The target is a LytTR family transcriptional regulator DNA-binding domain-containing protein from Paenibacillus, possibly a single domain of it.

Target sequence: MFLSLTKDVEGKSGFYQIKPDDVLYLSHEDGRVLFHLKNEEYTALGSLKYFYAALNASGYRYEKVDRNTVVNMDNVVLIDQNRGMLYFDEKISPYSKSCTIALTNYRSIVKQIMAINPSLIIN

Starting nanobody, numbered sequentially rather than by an antibody scheme: QVQLAESGGGLVQPGGSLRLSCSASGGTFSDYTMGWYRQAPGKQRELVASIWKGDSGHTNYADSVKGRFTISRDNVEKRVYLEMNNLKPEDTAVYYCNAVSSDDDYWGQGTQVTVSS

The predicted pose of the binder on its target:
């Protein structure tokens, strides 16, 4: 399955065909949804709630981990417990993409990730 | 609030089979990732199998049970099952049903499974 996304909210970039498997996480910023891939970002109009529902109904595993952040659970590789952060690569650098994990729901969020990813690295 | 109740535990000989059932009440059952955990005496509770929320059918298994155990869910009847085949003495434990989301983490009371000759 492919998503048709743009690089700008006005649609001037035209459509790019993006596989949901390649998405690391979604964020909501300035009235738009950003789709974060390893080296690229794309945009769509709408809400995190809409894309969360549509992606999960389409057989993908996406979950809310913080305010305005939805993660593709299949791409999570590492959790840094001291910083409350999750990562999509084993080797962390200053350029590594990451998401915060909500403090109030930390245990249940991490437990859900561990339940579906037994190879998860927890530092 | 979700309430979970396990059933189907018991005593079985090595190589035997059991089917555990977990019934859920309250809340919206399809919103939860469901799991079976087990705890043997003197050991930590461990994940046995999980099944993702909704109707996707995505499952995960501990390496020690792969190929022998099968998790499934029935979102209409609000039930989760664990089909356990080719049981070994190492599978002896209390088995717990779990429902988890980003906001919630609920547990059943547990059901004893004993594999002994």
């Amino acid at each position: 399955m492919f998503l048709s996304l743009t690089k700008d909210v006005e649609g001037k970039s035209g459509f790019y065909q993006i596989k949901p498997d390649d998405v690391l996480y979604l964020s909501h910023e300035d009235g738009r949804v950003l789709f974060h891939l390893k080296n690229e970002e794309y945009t769509a109009l709408g809400s995190l709630k809409y894309f969360y529902a549509a992606l999960n109904a389409s057989g993908y595993r996406y979950e809310k981990v913080d305010r305005n952040t939805v993660v593709n659970m299949d791409n999570v590789v590492l959790i840094d417990q001291n910083r409350g952060m999750l990562y999509f690569d084993e080797k962390i650098s200053p350029y590594s993409k990451s998401c915060t994990i909500a403090l109030t729901n930390y245990r249940s969020i991490v437990k859900q990730i561990m339940a579906i990813n037994p190879s998860l690295i927890i530092n | 609030q979700v309430q979970l109740a396990e059933s189907g535990g018991g005593l079985v000989q090595p190589g035997g089979s059991l089917r555990l059932s977990c019934s859920a009440s309250g809340g919206t059952f399809s919103d939860y990732t469901m799991g079976w955990y087990r705890q043997a005496p003197g050991k930590q509770r461990e994940l046995v199998a999980s099944i993702w929320k909704g109707d996707s059918g995505h499952t995960n298994y501990a390496d020690s049970v792969k190929g022998r155990f099968t998790i499934s869910r029935d979102n209409v009847e609000k039930r989760v099952y664990l089909e356990m085949n080719n049981l070994k003495p190492e599978d002896t434990a209390v088995y717990y049903c779990n429902a988890v989301s980003s906001d919630d983490d609920y547990w059943g009371q547990g059901t004893q499974v004993t594999v002994s000759s």

All structures and outcomes here are computed, so each verdict reflects a predicted interface and not a measured affinity.

The first step is S102M in the binder's CDR3, and predicted binding is far weaker. Ser102 lies against the target's Glu63 and Ile109, hydrogen-bonds to the Lys64 backbone, and uses its own backbone to bond with Asn105 and Ser108. Methionine yields no reliable model of the complex, perhaps because its flexible, nonpolar side chain suits this partly polar site poorly. The starting design remains the current lead.

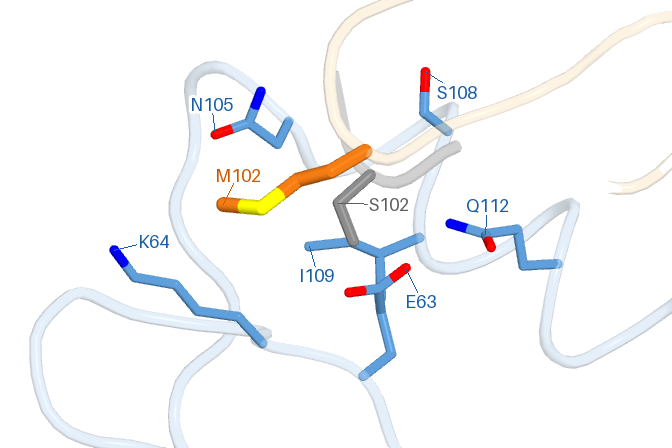
S102M near the target's Glu63, Lys64 and Ile109, with the old side chain gray, the new one orange and target residues blue. Only one of the repeated predictions is pictured each time, with dashes for its possible hydrogen bonds; the text goes by what most predictions agree on, which may be fewer bonds.

With H58Y in CDR2, the nanobody is predicted to bind better. His58 rests on the target's Arg61 and hydrogen-bonds to the Gly59 backbone. Tyrosine keeps the Arg61 contact but bonds to the backbone of Ile116 instead, also packing against that residue, while the binder's Asn60 gains contact with the target's Pro118. The longer ring plausibly bridges the arginine and the hydrophobic end of a target helix. This variant becomes the current lead.

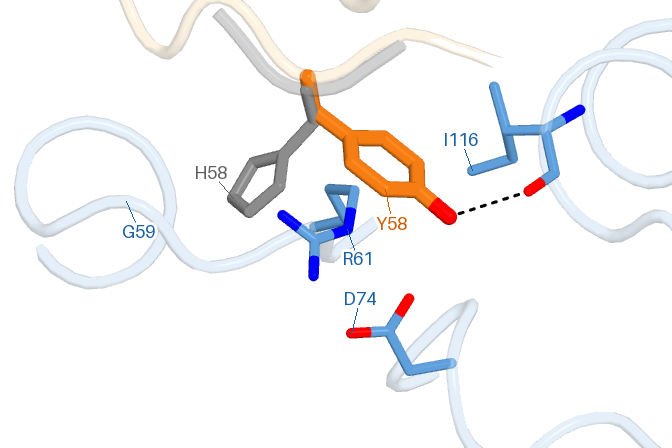
H58Y with the target's Gly59, Arg61 and Ile116.

W52F+Y58V, both in CDR2, scores far below the current lead and is dropped. The binder's Trp52 covers the target's Arg61, Met73, Gln112 and Ile116, and Tyr58 shares Arg61 and Ile116 with it. No dependable pose emerges once both are made smaller. Too little of this patch may stay covered, although neither substitution can be blamed individually.

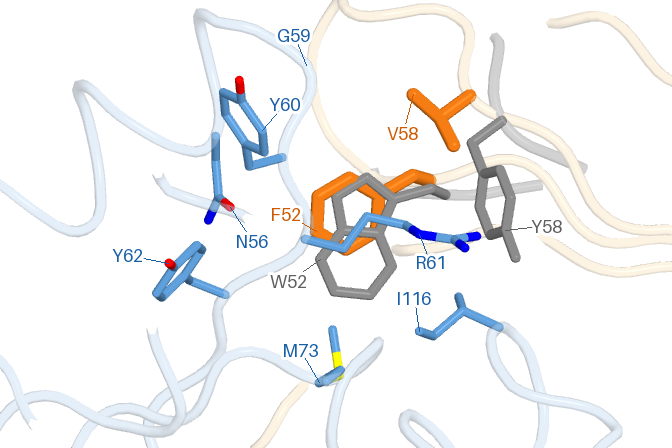
W52F+Y58V with the target's Asn56, Arg61, Met73 and Ile116.

The predicted effect of D103A+D104A in CDR3 is positive. The binder's Asp103 hydrogen-bonds to the target's Asn105, whereas Asp104 only grazes Ser108, and both alanines make minimal contact. Hydrogen bonds also disappear from the binder's Asn98 to the target's Lys111, and from Ser102 to the target's Lys64 and Asn105. The contacts therefore do not explain the gain, though shedding charge may reduce the cost of displacing water. Both alanines are carried forward.

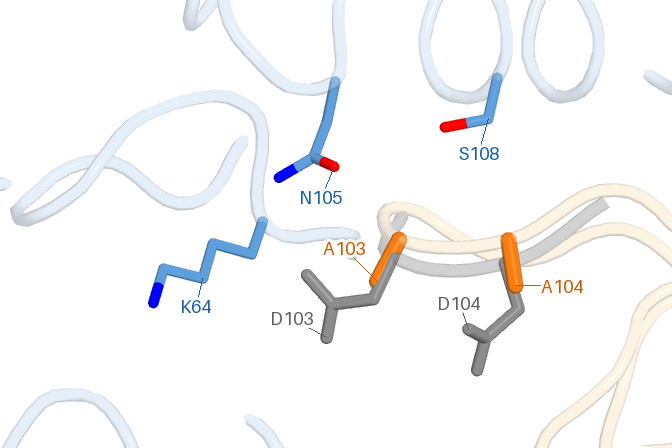
D103A+D104A beside the target's Lys64, Asn105 and Ser108.

N98G+S102V, also in CDR3, is far inferior by the score and is discarded. In the current lead, Asn98 scarcely reaches the target's Lys111, while Ser102 contacts the target's Glu63 and makes a backbone hydrogen bond to Ser108. The variant cannot be placed with confidence. Glycine could loosen the base of the loop, or branched valine could distort its tip.

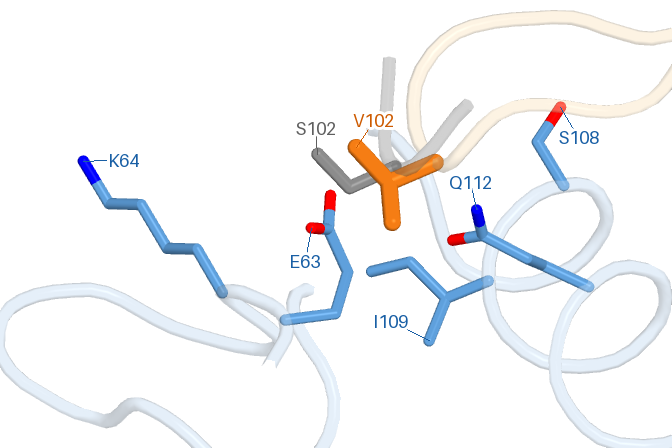
S102V near the target's Glu63, Ser108 and Ile109.

S102Y leaves predicted binding essentially unchanged. The binder's tyrosine retains the backbone bond to the target's Ser108 and trades serine's Glu63 contact for packing on Lys64, Val65, Asn105 and Ile109, with a hydrogen bond to Asn105. The site evidently has room for a large side chain, yet the broader contact brings no clear benefit here. The current lead keeps Ser102.

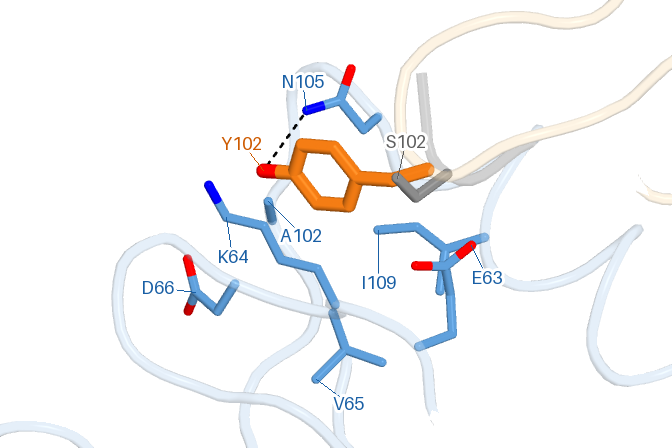
S102Y among the target's Lys64, Val65, Asn105 and Ile109.

The combination Y58P+S102R is predicted to bind far worse and is not kept. It has no trustworthy pose. Proline removes the binder's ring from the target's Arg61 and Ile116 and constrains the CDR2 backbone, while arginine brings positive charge near the target's Lys64 as well as the acidic Glu63. Either substitution might be responsible.

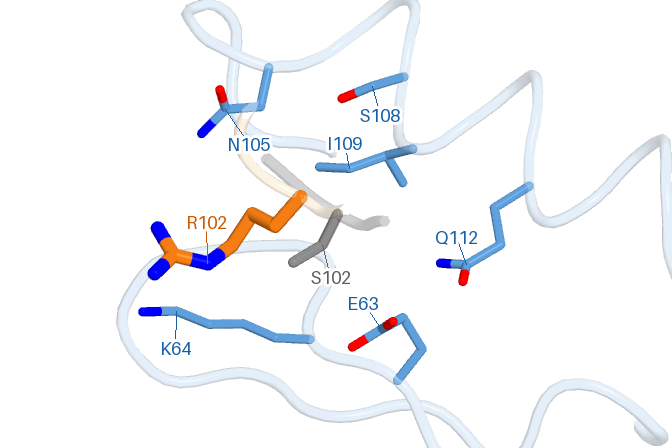
S102R, laid onto the earlier design's pose, near the target's Glu63, Lys64 and Asn105.

For K53L+S101T the predicted effect is strongly negative, so the current lead stands. Lys53 in CDR2 forms a salt bridge with the target's Glu63 and a hydrogen bond with Tyr52, and a leucine side chain can supply neither. Ser101 in CDR3 bonds through its backbone to the target's Ser108. The modelled complex is too uncertain to show which interactions survive.

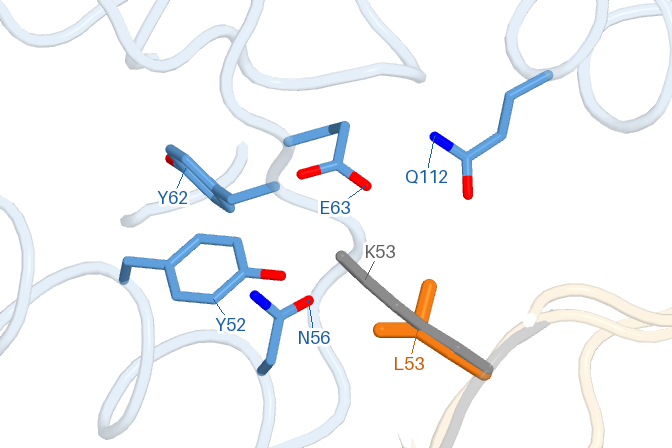
K53L, laid onto the earlier design's pose, beside the target's Tyr52 and Glu63.

Taken alone, S101T scores below the current lead and is set aside. Threonine loses the backbone bond to the target's Ser108 and only brushes Ser108, Ile109 and Gln112, while the binder's Val100 loses its packing on the target's Lys111. The added methyl group probably shifts the loop against this helix. Because the decline is smaller than in the previous step, K53L likely did additional harm there.

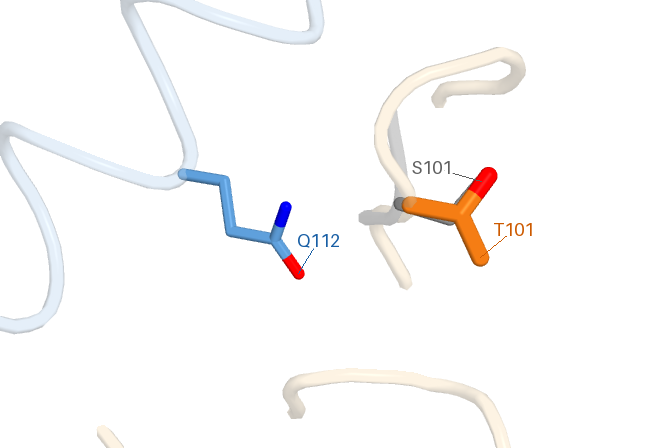
S101T next to the target's Gln112.

Predicted binding is weaker with T33M+Y58W, which is not adopted. In CDR1, methionine gives up the hydrogen bond from Thr33 to the target's Gln112, though it packs on Gln112 and Ala115. The binder's Trp58 still covers the target's Arg61 and Ile116 but lacks tyrosine's bond to the Ile116 backbone. Elsewhere, the binder's Ser50 and Val100 part from the target's Ala115 and Lys111, respectively. New contacts from the binder's Ser56, Asn98 and Ser101 apparently fail to compensate.

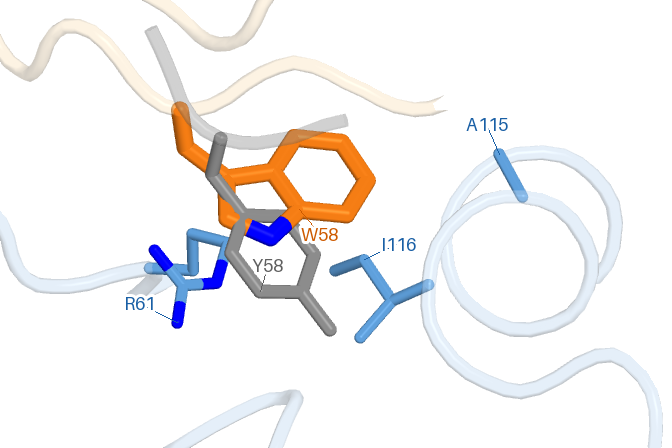
Y58W with the target's Arg61, Ala115 and Ile116.

Y58W by itself is far inferior by the score and is rejected. It gives no convincing pose, suggesting that a larger ring cannot replace the shape and hydroxyl of tyrosine at the target's Arg61 and Ile116. The binder's Met33 seems to have softened the loss in the preceding step, for reasons the contacts leave unclear.

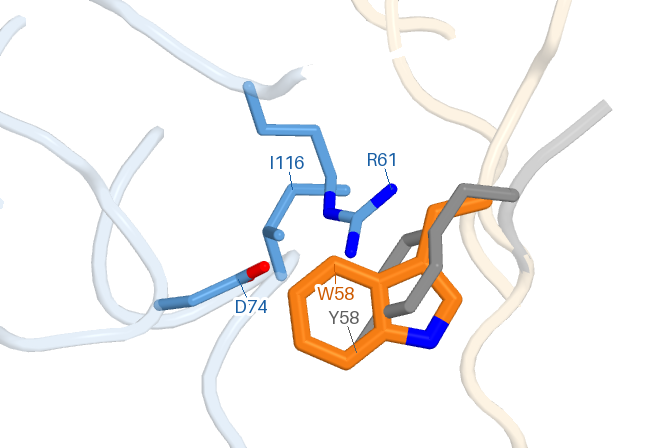
Y58W, laid onto the earlier design's pose, near the target's Arg61, Asp74 and Ile116.

With W52N, the nanobody is predicted to bind far worse, and Trp52 stays. The binding mode becomes uncertain when small, polar asparagine replaces the ring lying across the target's Arg61, Met73, Gln112 and Ile116. This single substitution suggests that the patch needs a broad, largely nonpolar partner.

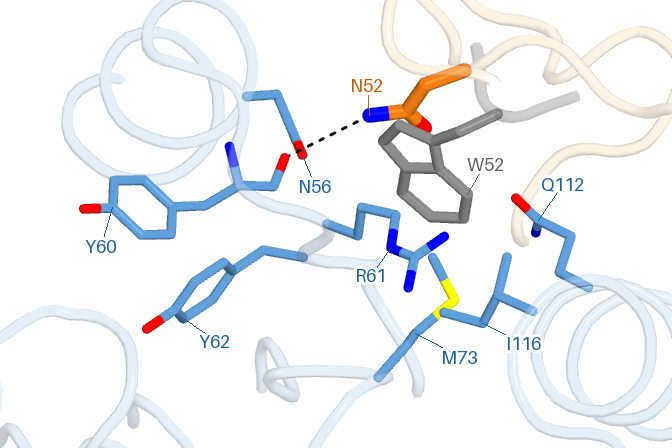
W52N facing the target's Arg61, Met73, Gln112 and Ile116.

K53Y+A103V has a negative predicted effect and is not retained. The nanobody adopts a different pose, in which its Tyr53 hydrogen-bonds to the target's Asp66 and to the backbone of Ile101 and Ala102, and packs on Thr100 and Ile101. Lysine's links to the target's Tyr52 and Glu63 are gone, and the binder's Val103 finds no stable partner. Losing the salt bridge may permit the move, but the substitutions are not tested separately.

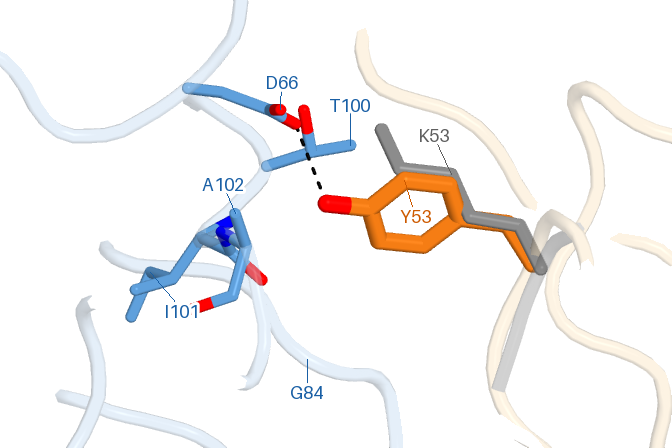
K53Y, with the old binder laid onto the new pose, near the target's Asp66, Thr100, Ile101 and Ala102.

The CDR2 pair S50I+Y58H scores far below the current lead and is abandoned, with no well-defined pose. Isoleucine cannot reproduce the hydrogen bond from the binder's Ser50 to the backbone of the target's Ala115, and may crowd that helix. Histidine undoes the earlier gain at position 58. Since the starting design docks with His58, the isoleucine is suspect, though it is never tried alone.

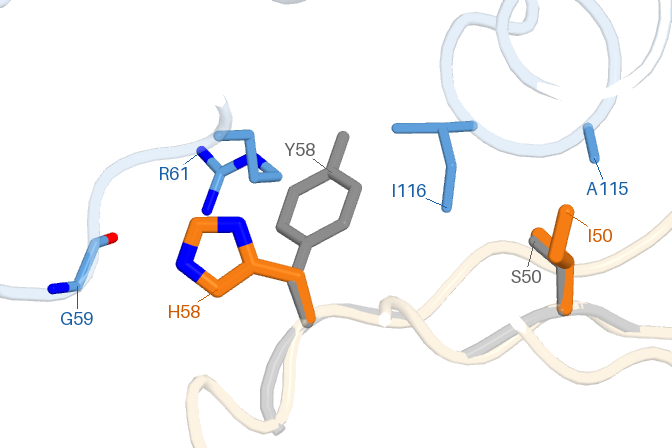
S50I+Y58H, laid onto the earlier design's pose, with the target's Arg61, Ala115 and Ile116.

W52F+S102Y is superior by the score and becomes the current lead. The binder's Phe52 preserves packing on the target's Arg61, Met73 and Ile116 and exchanges Gln112 for Asn56. Tyr102 again lies against the target's Lys64, Val65, Asn105 and Ile109, with hydrogen bonds to Asn105 and Ser108. As S102Y alone was neutral, phenylalanine appears to help in this setting, perhaps by letting both loops settle together, but it may depend on the tyrosine. Its success here also points toward Y58V as the likelier problem in W52F+Y58V.

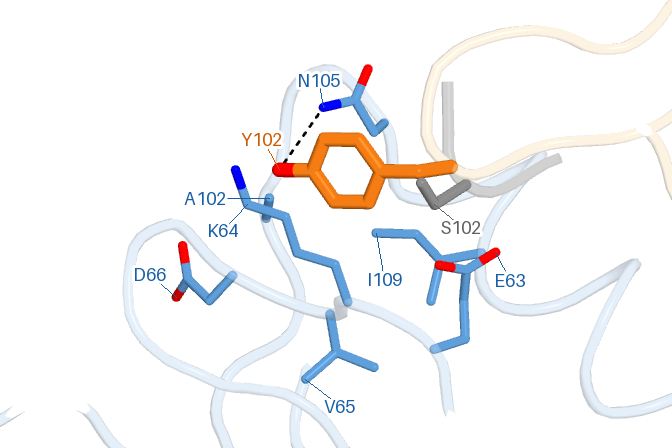
S102Y with the target's Lys64, Val65, Asn105 and Ile109.

After Y58L, predicted binding is far weaker, and Tyr58 is kept. The variant has no credible pose. Leucine is hydrophobic but offers neither a flat face for the target's Arg61 nor a hydrogen-bond donor for the Ile116 backbone, so hydrophobicity alone seems insufficient.

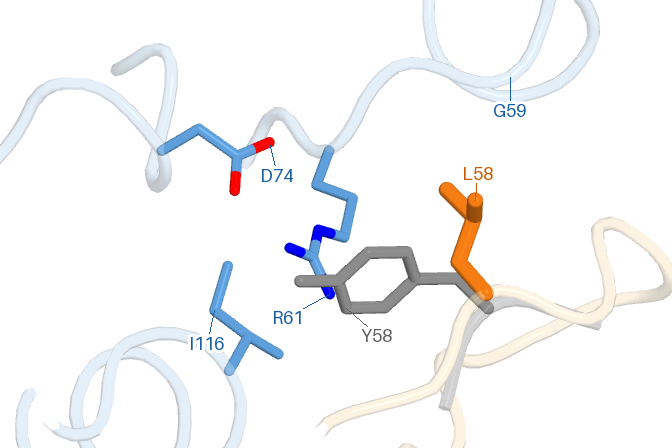
Y58L near the target's Gly59, Arg61 and Ile116.

K53H+D105Y is predicted to bind far worse, leaving the current lead in place. The binder's Lys53 pairs with the target's Glu63, and Asp105 in CDR3 forms salt bridges with the target's Arg107 and Lys111. Shorter, mostly neutral histidine and uncharged tyrosine would forfeit these pairings, which may explain why no reliable complex is found. Their individual shares remain unknown.

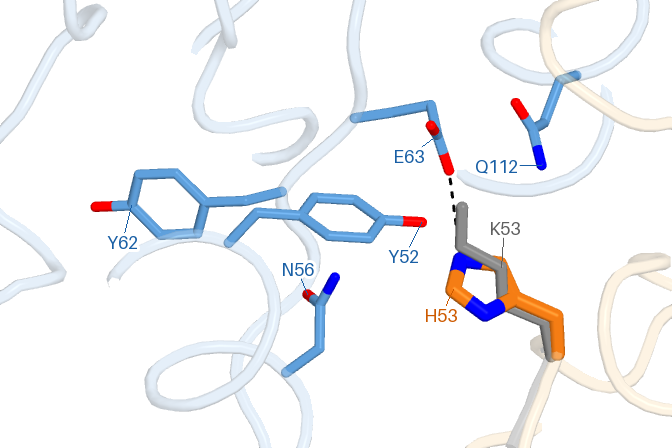
K53H beside the target's Tyr52 and Glu63.

The best design overall carries W52F+H58Y+S102Y+D103A+D104A. It scores far above the starting nanobody and has a confidently predicted interface.

Final sequence: QVQLAESGGGLVQPGGSLRLSCSASGGTFSDYTMGWYRQAPGKQRELVASIFKGDSGYTNYADSVKGRFTISRDNVEKRVYLEMNNLKPEDTAVYYCNAVSYAADYWGQGTQVTVSS

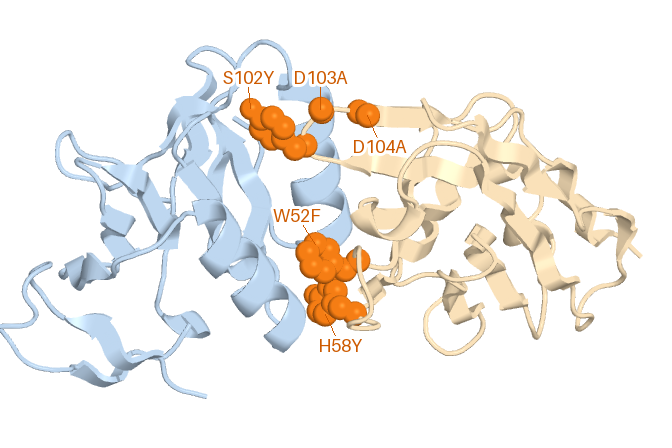
The whole final complex, with the target pale blue, the binder pale orange and side chains that differ from the start as orange spheres.

Against this target, the predictions favor aromatic CDR2 residues over the patch formed by its Arg61, Met73 and Ile116. Binder position 58 does best with tyrosine, which combines packing with a hydrogen bond to the target backbone. Position 52 accepts tryptophan, and does better with phenylalanine when paired with Tyr102, which reaches the target's Val65 and Ile109.

Along the target helix running from Arg107 to Ile116, the models favor keeping the binder's small polar Thr33, Ser50 and Ser101, together with packing from Val100 and the framework residues Tyr37, Leu47 and Trp107. They also favor complementary charges, with the binder's Lys53 facing Glu63 and its Asp105 facing Arg107 and Lys111, although the evidence for these positions comes from paired substitutions. At the peripheral binder positions 103 and 104, a pair of alanines is preferred to aspartates.

The clearest choices to avoid in the binder are asparagine at 52, leucine or tryptophan at 58, threonine at 101 and methionine at 102, each of which weakens predicted binding on its own.